The surface that this antibody Fv covers on its target, a nitrogen fixation protein from Alphaproteobacteria, is made up of a proline-rich loop, the helix leading into it, and a neighbouring patch formed by segments from either end of the chain. All structures here come from modelling, and every effect on binding is a prediction drawn from those structures, with nothing measured.

Target sequence: MTTLTCPSAPASPGAVLLGMKGAEGRIVPLRTRMEVDAEFLASASRQGPPEARMRFASPCRSEGCAQWTGTACGIIQRVLDHIDRLPDPPLLAETLPPCTIRQSCRWFSDRGRPACAACDLVVTDQVAAGS

Starting Fv: VH: QVQLVQSGAEVKKPGASVKVSCKASGYNFLDGYLHWVRQAPGQGLEWMGRIKPESGTTKYAPRLQDRVTMTRDTSTSTVYMELSSLRSEDTAVYYCARLNSNGKSYWGQGTTVTVSS VL: DVVMTQSPLSLPVTLGQPASISCKSSQSLQFLGYLYMLNWFQQRPGQSPRRLIYWASRRASGVPDRFSGSGSGTDFTLKISRVEAEDVGVYYCMQSLQLPITFGQGTRLEIK

Structure prediction before any mutation:
């Protein structure tokens, strides 16, 4: 049984920081692995929830995750559904952005290349259930 | 460079139909959507509908859906807009456009359709 | 349908002075919690429309930095920091959140 990686995990000690929200509101990936601890998170929390500005990775809990649909991650599913409803959805880039966790990524396993093309649009704190 | 080239001006009588063509080049014709937008003299822009060239699937503005038909020919990278039962109010410049949700938009040069008795 | 309302509809401006155009939508243009699907187009006399701004605040390629967009929710603004003669034309806001795509009425910018 292979444990996949959640690319939009809660900010908790031991999580890996994947990227930070840039000036455009999109997540800008870090090029290197950075595991965070409680001290880092306490500092980051002074400016509000770290999930509003940062993207974290940790092991996917599957059925143990509130976002699990029963077969897949509901976050990326809802994001791609929202994109598909736009009057003129953005085209997928031919090349994928760099990613340090792609081989074990829950979203890549569930949805493939479309998930990676939309990944930097997801801000963990902002992705609400249904709209 | 992305380019949209439209057919020439048309003069029509009320009750007739008009079919305007838009030939796309400089990108993969099957990617995304093409839209039709019209502009009556001295007036603003009105969205008419869109077509997805890959599938031929269309959506039309509710106000026009009974009179507008959009089609495409993938072998010539061309979309068509046909408006039937023409009225004087349909006198306008008709644009095809690649609107995209992010970045630069691309518009045809416009096709003037004049409906007069 | 999302109704887009612009003000003013006519905007005479002295060369070199700033200009500001308001656009209000009948419902929120929010997408994914933080993006706003609001666009600004410029139409110079005798020309096809040209996008200036997308996602409320992002300049399209080739657009001078004197153009800026701002706003959120239902209230949006296009600003020109210093109007030039080439800026004469009509400016439209457009929502791209849902079908049917809808435009504001247009704002005619003129040099006085």
């Amino acid at each position: 049984m292979t444990t996949l990686t959640c690319p939009s995990a809660p900010a908790s000690p031991g999580a890996v920081l994947l990227g930070m929200k840039g000036a455009e509101g999109r997540i800008v990936p870090l090029r290197t692995r950075m595991e965070v601890d409680a001290e880092f998170l306490a500092s980051a929390s002074r400016q509000g929830p770290p999930e509003a500005r940062m993207r974290f990775a940790s092991p996917c809990r599957s059925e143990g995750c509130a976002q699990w649909t029963g077969t897949a991650c509901g976050i990326i599913q809802r994001v791609l559904d929202h994109i598909d409803r736009l009057p003129d959805p953005p085209l997928l880039a031919e090349t994928l952005p760099p990613c340090t966790i792609r081989q074990s990524c829950r979203w890549f396993s569930d949805r493939g290349r479309p998930a990676c093309a939309a990944c930097d649009l997801v801000v963990t704190d902002q992705v609400a259930a249904g709209s | 460079q992305v380019q949209l080239v439209q057919s020439g001006a048309e003069v029509k009588k009320p009750g007739a139909s008009v079919k305007v063509s838009c030939k796309a080049s400089g990108y993969n014709f099957l990617d995304g959507y093409l839209h039709w937008v019209r502009q009556a003299p001295g007036q603003g822009l009105e969205w008419m509908g869109r077509i997805k060239p890959e599938s031929g699937t269309t959506k039309y503005a509710p106000r026009l859906q009974d009179r507008v038909t959009m089609t495409r020919d993938t072998s010539t990278s061309t979309v068509y807009m046909e408006l039937s039962s023409l009225r004087s109010e349909d006198t306008a410049v008709y644009y095809c456009a690649r609107l995209n949700s992010n970045g630069k938009s691309y518009w045809g040069q416009g096709t003037t359709v004049t409906v007069s008795s | 349908d999302v109704v887009m309302t612009q003000s003013p509809l006519s905007l005479p401006v002295t060369l070199g002075q700033p200009a500001s155009i308001s656009c209000k939508s009948s419902q929120s243009l929010q997408f994914l919690g933080y993006l706003y699907m609001l666009n600004w187009f410029q139409q110079r006399p005798g020309q096809s429309p040209r996008r200036l701004i997308y996602w409320a605040s992002r300049r399209a390629s080739g657009v001078p930095d004197r153009f800026s967009g701002s706003g959120s929710g239902t209230d949006f603004t296009l600003k020109i920091s210093r109007v030039e003669a080439e800026d004469v034309g009509v400016y439209y806001c457009m929502q791209s959140l849902q079908l049917p795509i809808t435009f504001g009425q247009g704002t005619r910018l003129e040099i006085k």

Binder residues are marked HC (heavy chain) or LC (light chain), and unmarked residues belong to the target. Numbering runs sequentially along each chain and follows no antibody scheme.

In the starting model, the heavy chain meets the loop from P87 to P90, with hydrogen bonds to D88, while CDR-L3 rests against P87. CDR-L1 lies across V79, H82, I83 and L86 and extends to G25, L121 and V123. CDR-L2 faces E24 and R26.

## Variant 1: LC S96D + L99F

With LC S96D + L99F, both in CDR-L3, predicted affinity increases. LC S96 only grazes L86 and P87, and the aspartate does the same. At LC 99, the phenylalanine sits against P87 as the leucine did. Elsewhere, a hydrogen bond between the backbones of HC S101 and D88 is lost.

The contacts show no obvious source for the gain. Aromatic rings often stack well on proline, which makes LC F99 a plausible contributor, but neither mutation is tested alone. Both are carried forward in the current lead.

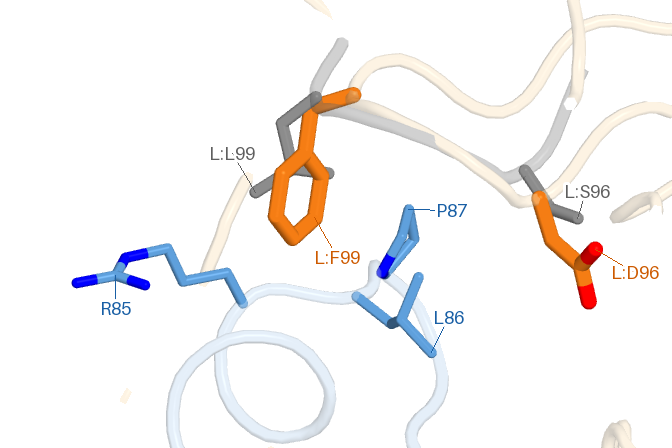
LC S96D + L99F beside target R85, L86 and P87, with old side chains in gray, new ones in orange and target residues in blue. Here and below, any dashes link polar atoms that lie close in one sampled model; a bond that most other predictions lack is treated as absent in the text.

## Variant 2: LC R58N

LC R58N, in CDR-L2, makes predicted binding stronger. The arginine forms a salt bridge with E24 in the starting model, but in the current lead it simply lies against E24, with its positive charge close to that of R26. The shorter, neutral asparagine makes only light contact with E24, and HC N100 loses its contact with L91.

Since the variant improves despite touching the target less, relief of the repulsion from R26 is a likely explanation. An acidic target residue does not necessarily call for a basic partner when an arginine sits beside it. LC N58 joins the current lead.

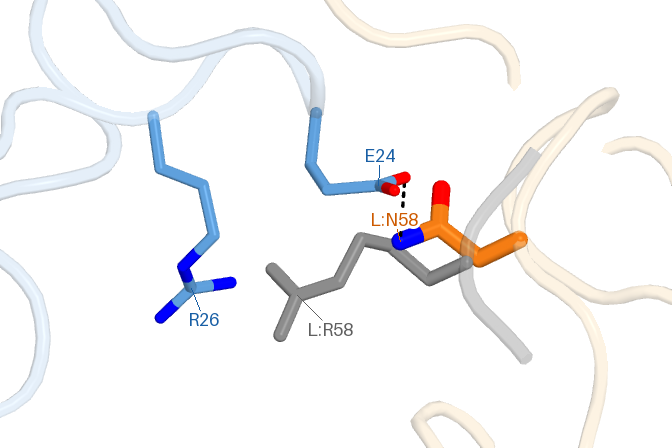
LC R58N with target E24 and R26.

## Variant 3: LC G33H

Predicted affinity decreases with LC G33H in CDR-L1. The glycine brushes Q126, whereas the histidine finds no lasting contact with the target. So small a change in contacts hardly explains the result. Glycine allows backbone shapes that other residues adopt poorly, and this loop may rely on that freedom to position its neighbouring side chains. The current lead keeps LC G33.

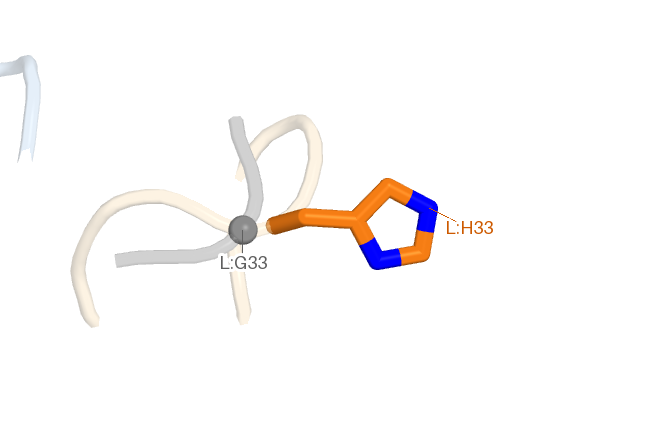
LC G33H, with the old binder laid onto the new pose and no target residue near enough to draw.

## Variant 4: LC L32S

LC L32S gives weaker predicted binding than the current lead. The leucine in CDR-L1 makes a hydrophobic contact with V79 on the helix. Serine gives this up and hydrogen bonds to the backbone of L121 instead. The surrounding contacts shift too: LC F31 picks up V79 and L121, LC Y34 reaches A52, and LC W55 comes away from R26.

The new contacts apparently do not make up for those lost. A small polar group must shed water to form its hydrogen bond, and it covers much less nonpolar surface than leucine. LC L32 stays.

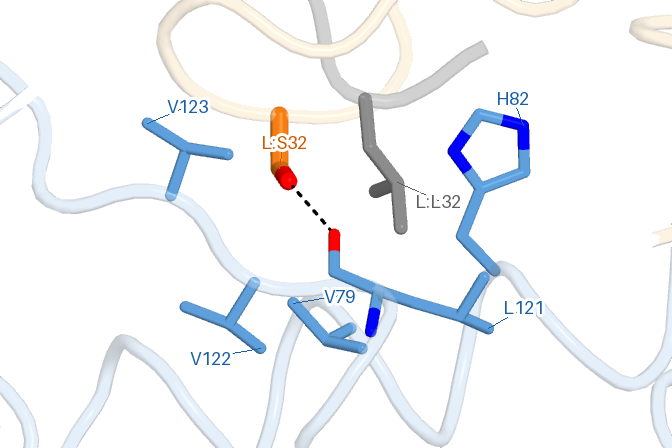
LC L32S among target V79, H82, L121, V122 and V123.

## Variant 5: LC I101M

After LC I101M, in CDR-L3, predicted affinity is essentially unchanged. Isoleucine and methionine both rest against P87. The position seems to accept either a branched or a flexible nonpolar side chain, as long as the proline remains covered. With no advantage from the swap, the current lead retains isoleucine.

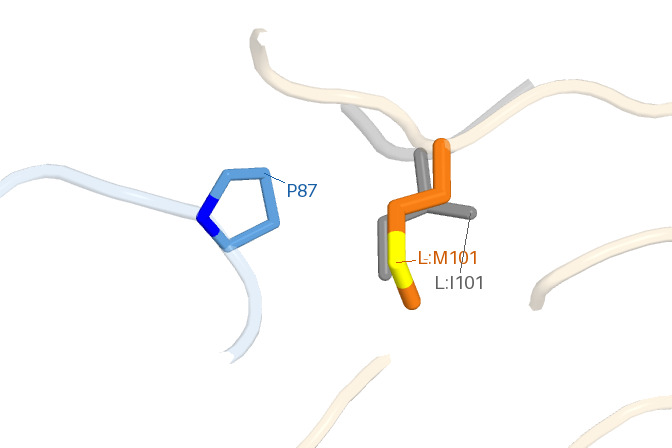
LC I101M next to target P87.

## Variant 6: HC N100E + LC N58D

Combining HC N100E + LC N58D makes predicted binding much weaker. In the current lead, HC N100 in CDR-H3 hydrogen bonds to D88 through its backbone, and LC N58 sits at the edge of E24. The variant cannot be placed reliably on the target, so its new contacts are unknown.

Each mutation puts a negative charge at a position that faces an acidic target residue, which makes repulsion a reasonable guess. How the loss divides between them cannot be said, and neither is kept.

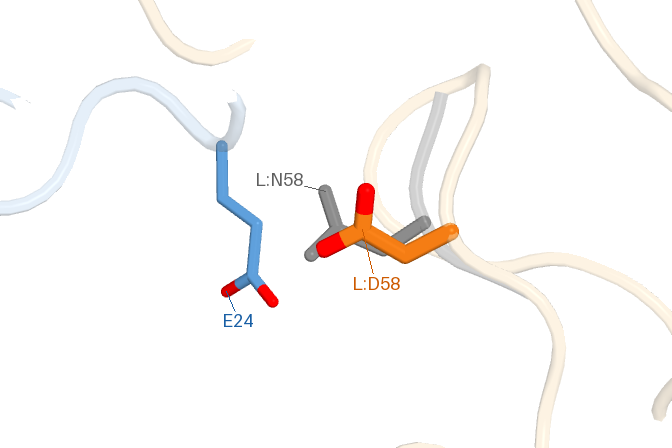
The LC N58D mutation with target E24.

## Variant 7: HC D31K + LC F99D

For HC D31K + LC F99D, predicted affinity decreases. In CDR-H1, the aspartate only skims L91, while the lysine reaches E94 and forms a salt bridge. In CDR-L3, the new aspartate still touches P87, but it offers the proline a small charged group in place of an aromatic face. Hydrogen bonds from HC R50 to the L86 backbone and from the HC S101 backbone to D88 are lost.

One reading is that a poorer fit around the target loop outweighs a salt bridge at the rim. The separate effect of each mutation is unknown, and both are dropped.

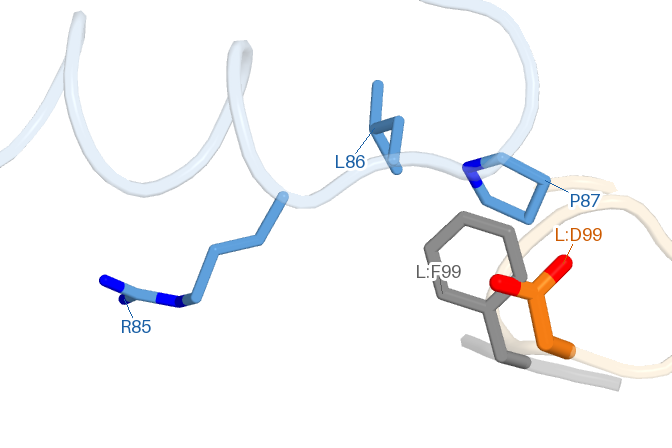
The LC F99D mutation beside target R85, L86 and P87.

## Variant 8: LC F31E

LC F31E causes a large decrease in predicted affinity. This CDR-L1 phenylalanine spans H82, I83 and L86, where the helix runs into the loop. Glutamate stays against H82 and hydrogen bonds to it, but no longer covers I83 or L86.

The likely cost is the loss of that hydrophobic cover, together with the placing of a charge beside nonpolar side chains. A hydrogen bond to histidine appears to be poor compensation. The current lead keeps LC F31.

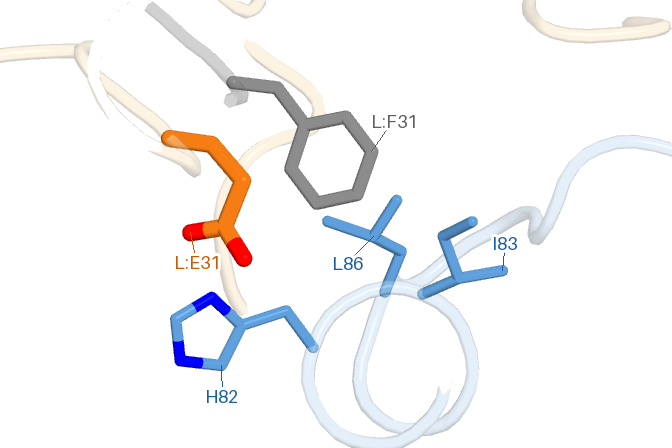
LC F31E with target H82, I83 and L86.

## Variant 9: LC W55D

Predicted binding is far weaker with LC W55D in CDR-L2. The tryptophan lies against both R26 and L121. The aspartate trades those contacts for a salt bridge with R26.

Although the charges are complementary, an exposed salt bridge competes with water and often contributes little. The broad indole ring can lie along an arginine side chain while also covering a leucine, and that seems to be worth much more here. LC W55 is retained.

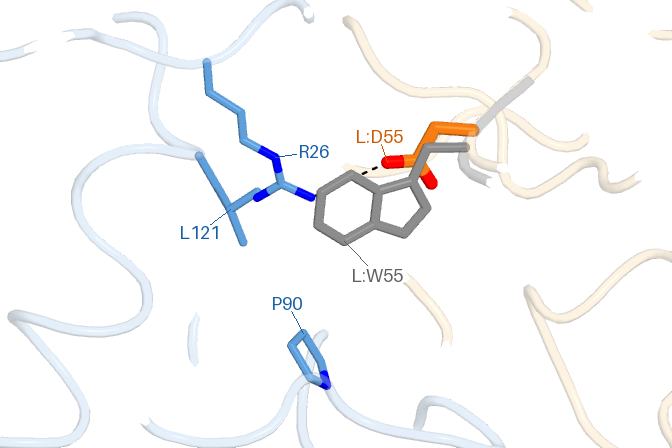
LC W55D near target R26, P90 and L121.

## Variant 10: LC Y34H

With LC Y34H in CDR-L1, predicted binding is stronger. In the current lead, the tyrosine hydrogen bonds to the L121 backbone and contacts L121 and V123. Histidine preserves the hydrogen bond and the V123 contact, and its ring settles against G25 instead of L121.

Both side chains combine a flat ring with a hydrogen bond donor. The shorter one may fit this space more comfortably, although the contacts are too similar to establish the reason. LC H34 is carried forward alongside LC N58, LC D96 and LC F99.

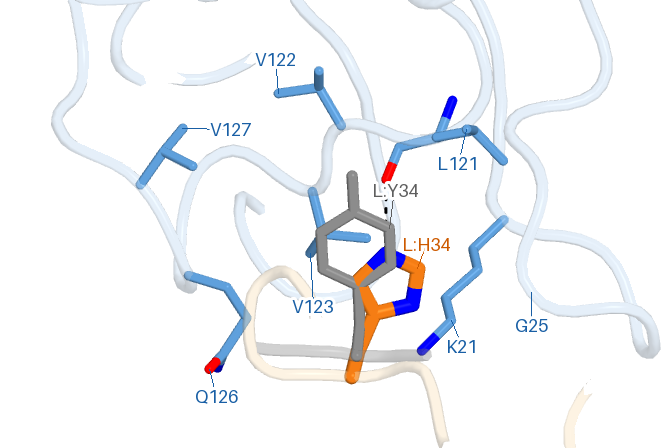
LC Y34H with surrounding target residues, including G25, L121 and V123.

## Variant 11: LC A60D

LC A60D leaves predicted affinity about where it was. Neither alanine nor aspartate at this CDR-L2 position stays in contact with the target. LC F99 gains a contact with L86 elsewhere, without an evident benefit. The added charge is probably tolerated because it lies outside the interface. The mutation is not adopted.

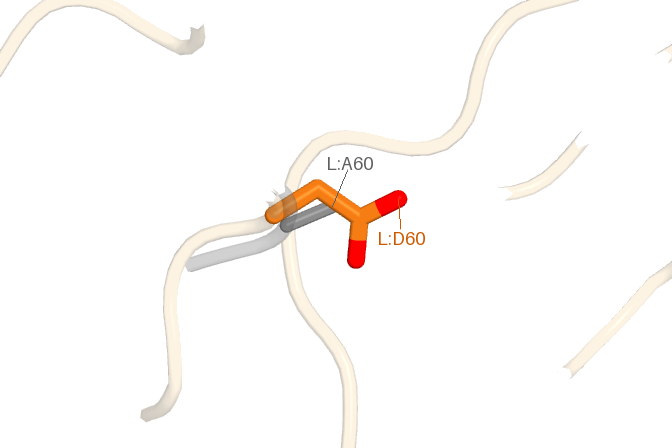
LC A60D, with no target residue close enough to be shown.

## Variant 12: LC G33R

Predicted affinity decreases sharply with LC G33R. Where the glycine only brushes Q126, the arginine lies against V123. LC L32 leaves V79 and H82 for L121, LC H34 loses its hydrogen bond to the L121 backbone, and LC F99 gains a contact with L86.

The arginine thus seems to win a contact of its own by disturbing its CDR-L1 neighbours. Together with LC G33H, this suggests that the position needs either the small size or the backbone freedom of glycine. The current lead is unchanged.

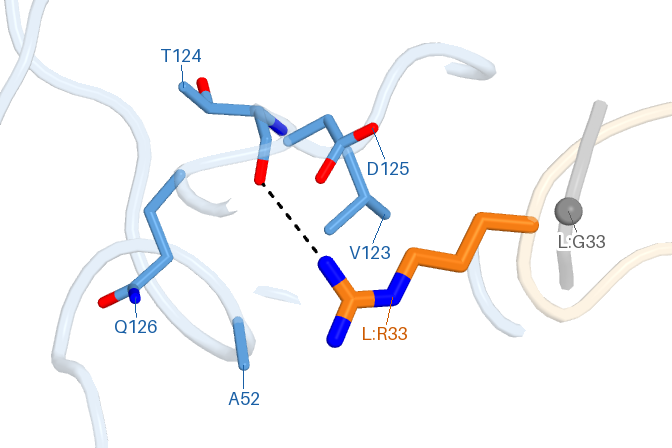
LC G33R near target A52, V123, T124, D125 and Q126.

## Variant 13: HC Y33F

HC Y33F, in CDR-H1, has no appreciable effect on predicted binding. Phenylalanine rests on P89 just as tyrosine does, so the hydroxyl group appears to add little at this interface. The current lead keeps the tyrosine.

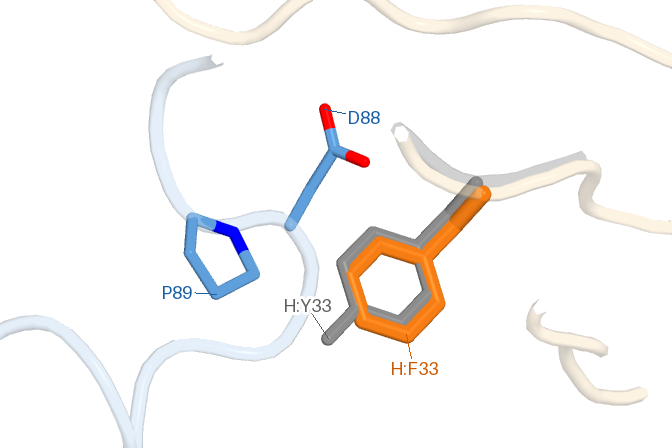
HC Y33F beside target D88 and P89.

## Variant 14: HC Y33M

With HC Y33M at the same position, predicted affinity holds roughly steady. The tyrosine's contact with P89 gives way to glancing contacts between methionine and P87, D88 and P89. HC R50 also loses its hydrogen bond to the L86 backbone and its close fit against P87.

These losses might be expected to matter, and the contacts do not explain why they have so little effect. An aromatic ring does not seem essential at HC 33, but methionine brings no gain and is not kept.

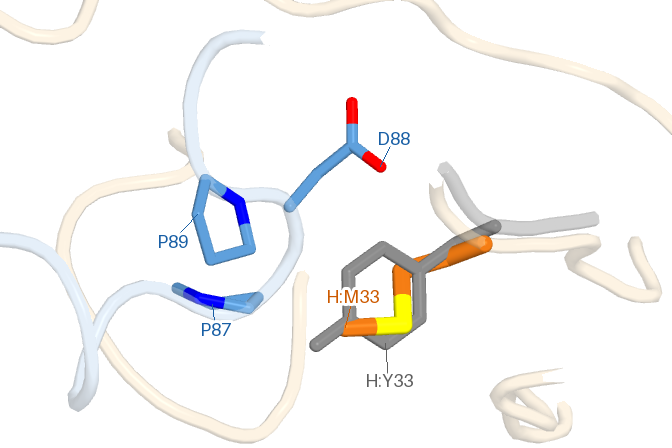
HC Y33M with target P87, D88 and P89.

## Variant 15: HC N102H

Predicted binding is about the same with HC N102H in CDR-H3. Histidine lies against P90 as the asparagine does, and LC N58 gains a hydrogen bond to the E24 backbone. Either polar side chain seems adequate beside this proline, and the extra hydrogen bond brings no clear net benefit. The current lead keeps HC N102.

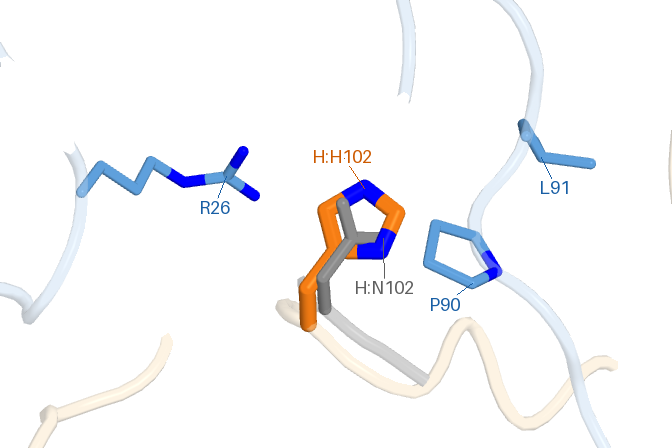
HC N102H near target R26, P90 and L91.

## The resulting design

The best design overall is variant 10, which carries LC Y34H + R58N + S96D + L99F and the original heavy chain. Its predicted binding is much stronger than that of the starting Fv, and its interface is modelled with confidence.

Final Fv: VH: QVQLVQSGAEVKKPGASVKVSCKASGYNFLDGYLHWVRQAPGQGLEWMGRIKPESGTTKYAPRLQDRVTMTRDTSTSTVYMELSSLRSEDTAVYYCARLNSNGKSYWGQGTTVTVSS VL: DVVMTQSPLSLPVTLGQPASISCKSSQSLQFLGHLYMLNWFQQRPGQSPRRLIYWASNRASGVPDRFSGSGSGTDFTLKISRVEAEDVGVYYCMQDLQFPITFGQGTRLEIK

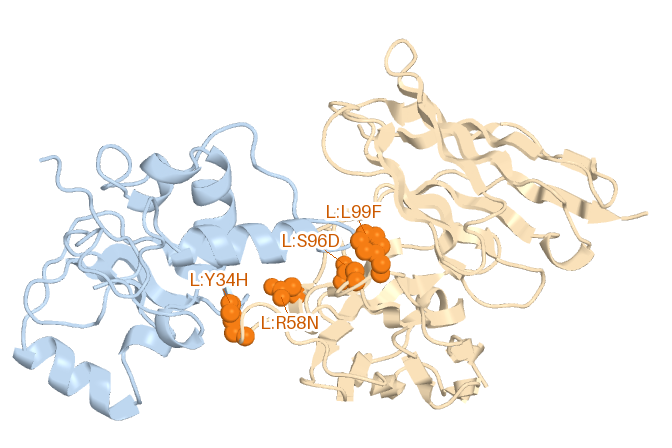
The whole final complex, with the target in pale blue, the binder in pale orange and the side chains that differ from the start as orange spheres.

## What this target wants from a binder

The predictions favor large nonpolar side chains over the helix and its neighbouring patch: phenylalanine at LC 31 across H82, I83 and L86, leucine at LC 32 on V79 and H82, and tryptophan at LC 55 against R26 and L121. They also favor glycine at LC 33, a compact hydrogen-bonding ring such as histidine at LC 34, and neutral asparagine over arginine at LC 58, near E24 and R26.

Along the target loop, the preferred model covers P87 with LC F99 and LC I101, though the gain from LC F99 cannot be separated from that of LC D96. D88 is held by hydrogen bonds from HC H35, HC S101 and the backbone of HC N100, while HC R50 bonds to the loop backbone; none of these is tested alone. There is room for substitution at HC 33, HC 102 and LC 101.

The predictions argue against bulky residues at LC 33, and against trading hydrophobic cover for a hydrogen bond or salt bridge at LC 31, LC 32 or LC 55. Less firmly, because the evidence comes from paired mutations, they also argue against acidic side chains at HC 100, LC 58 and LC 99.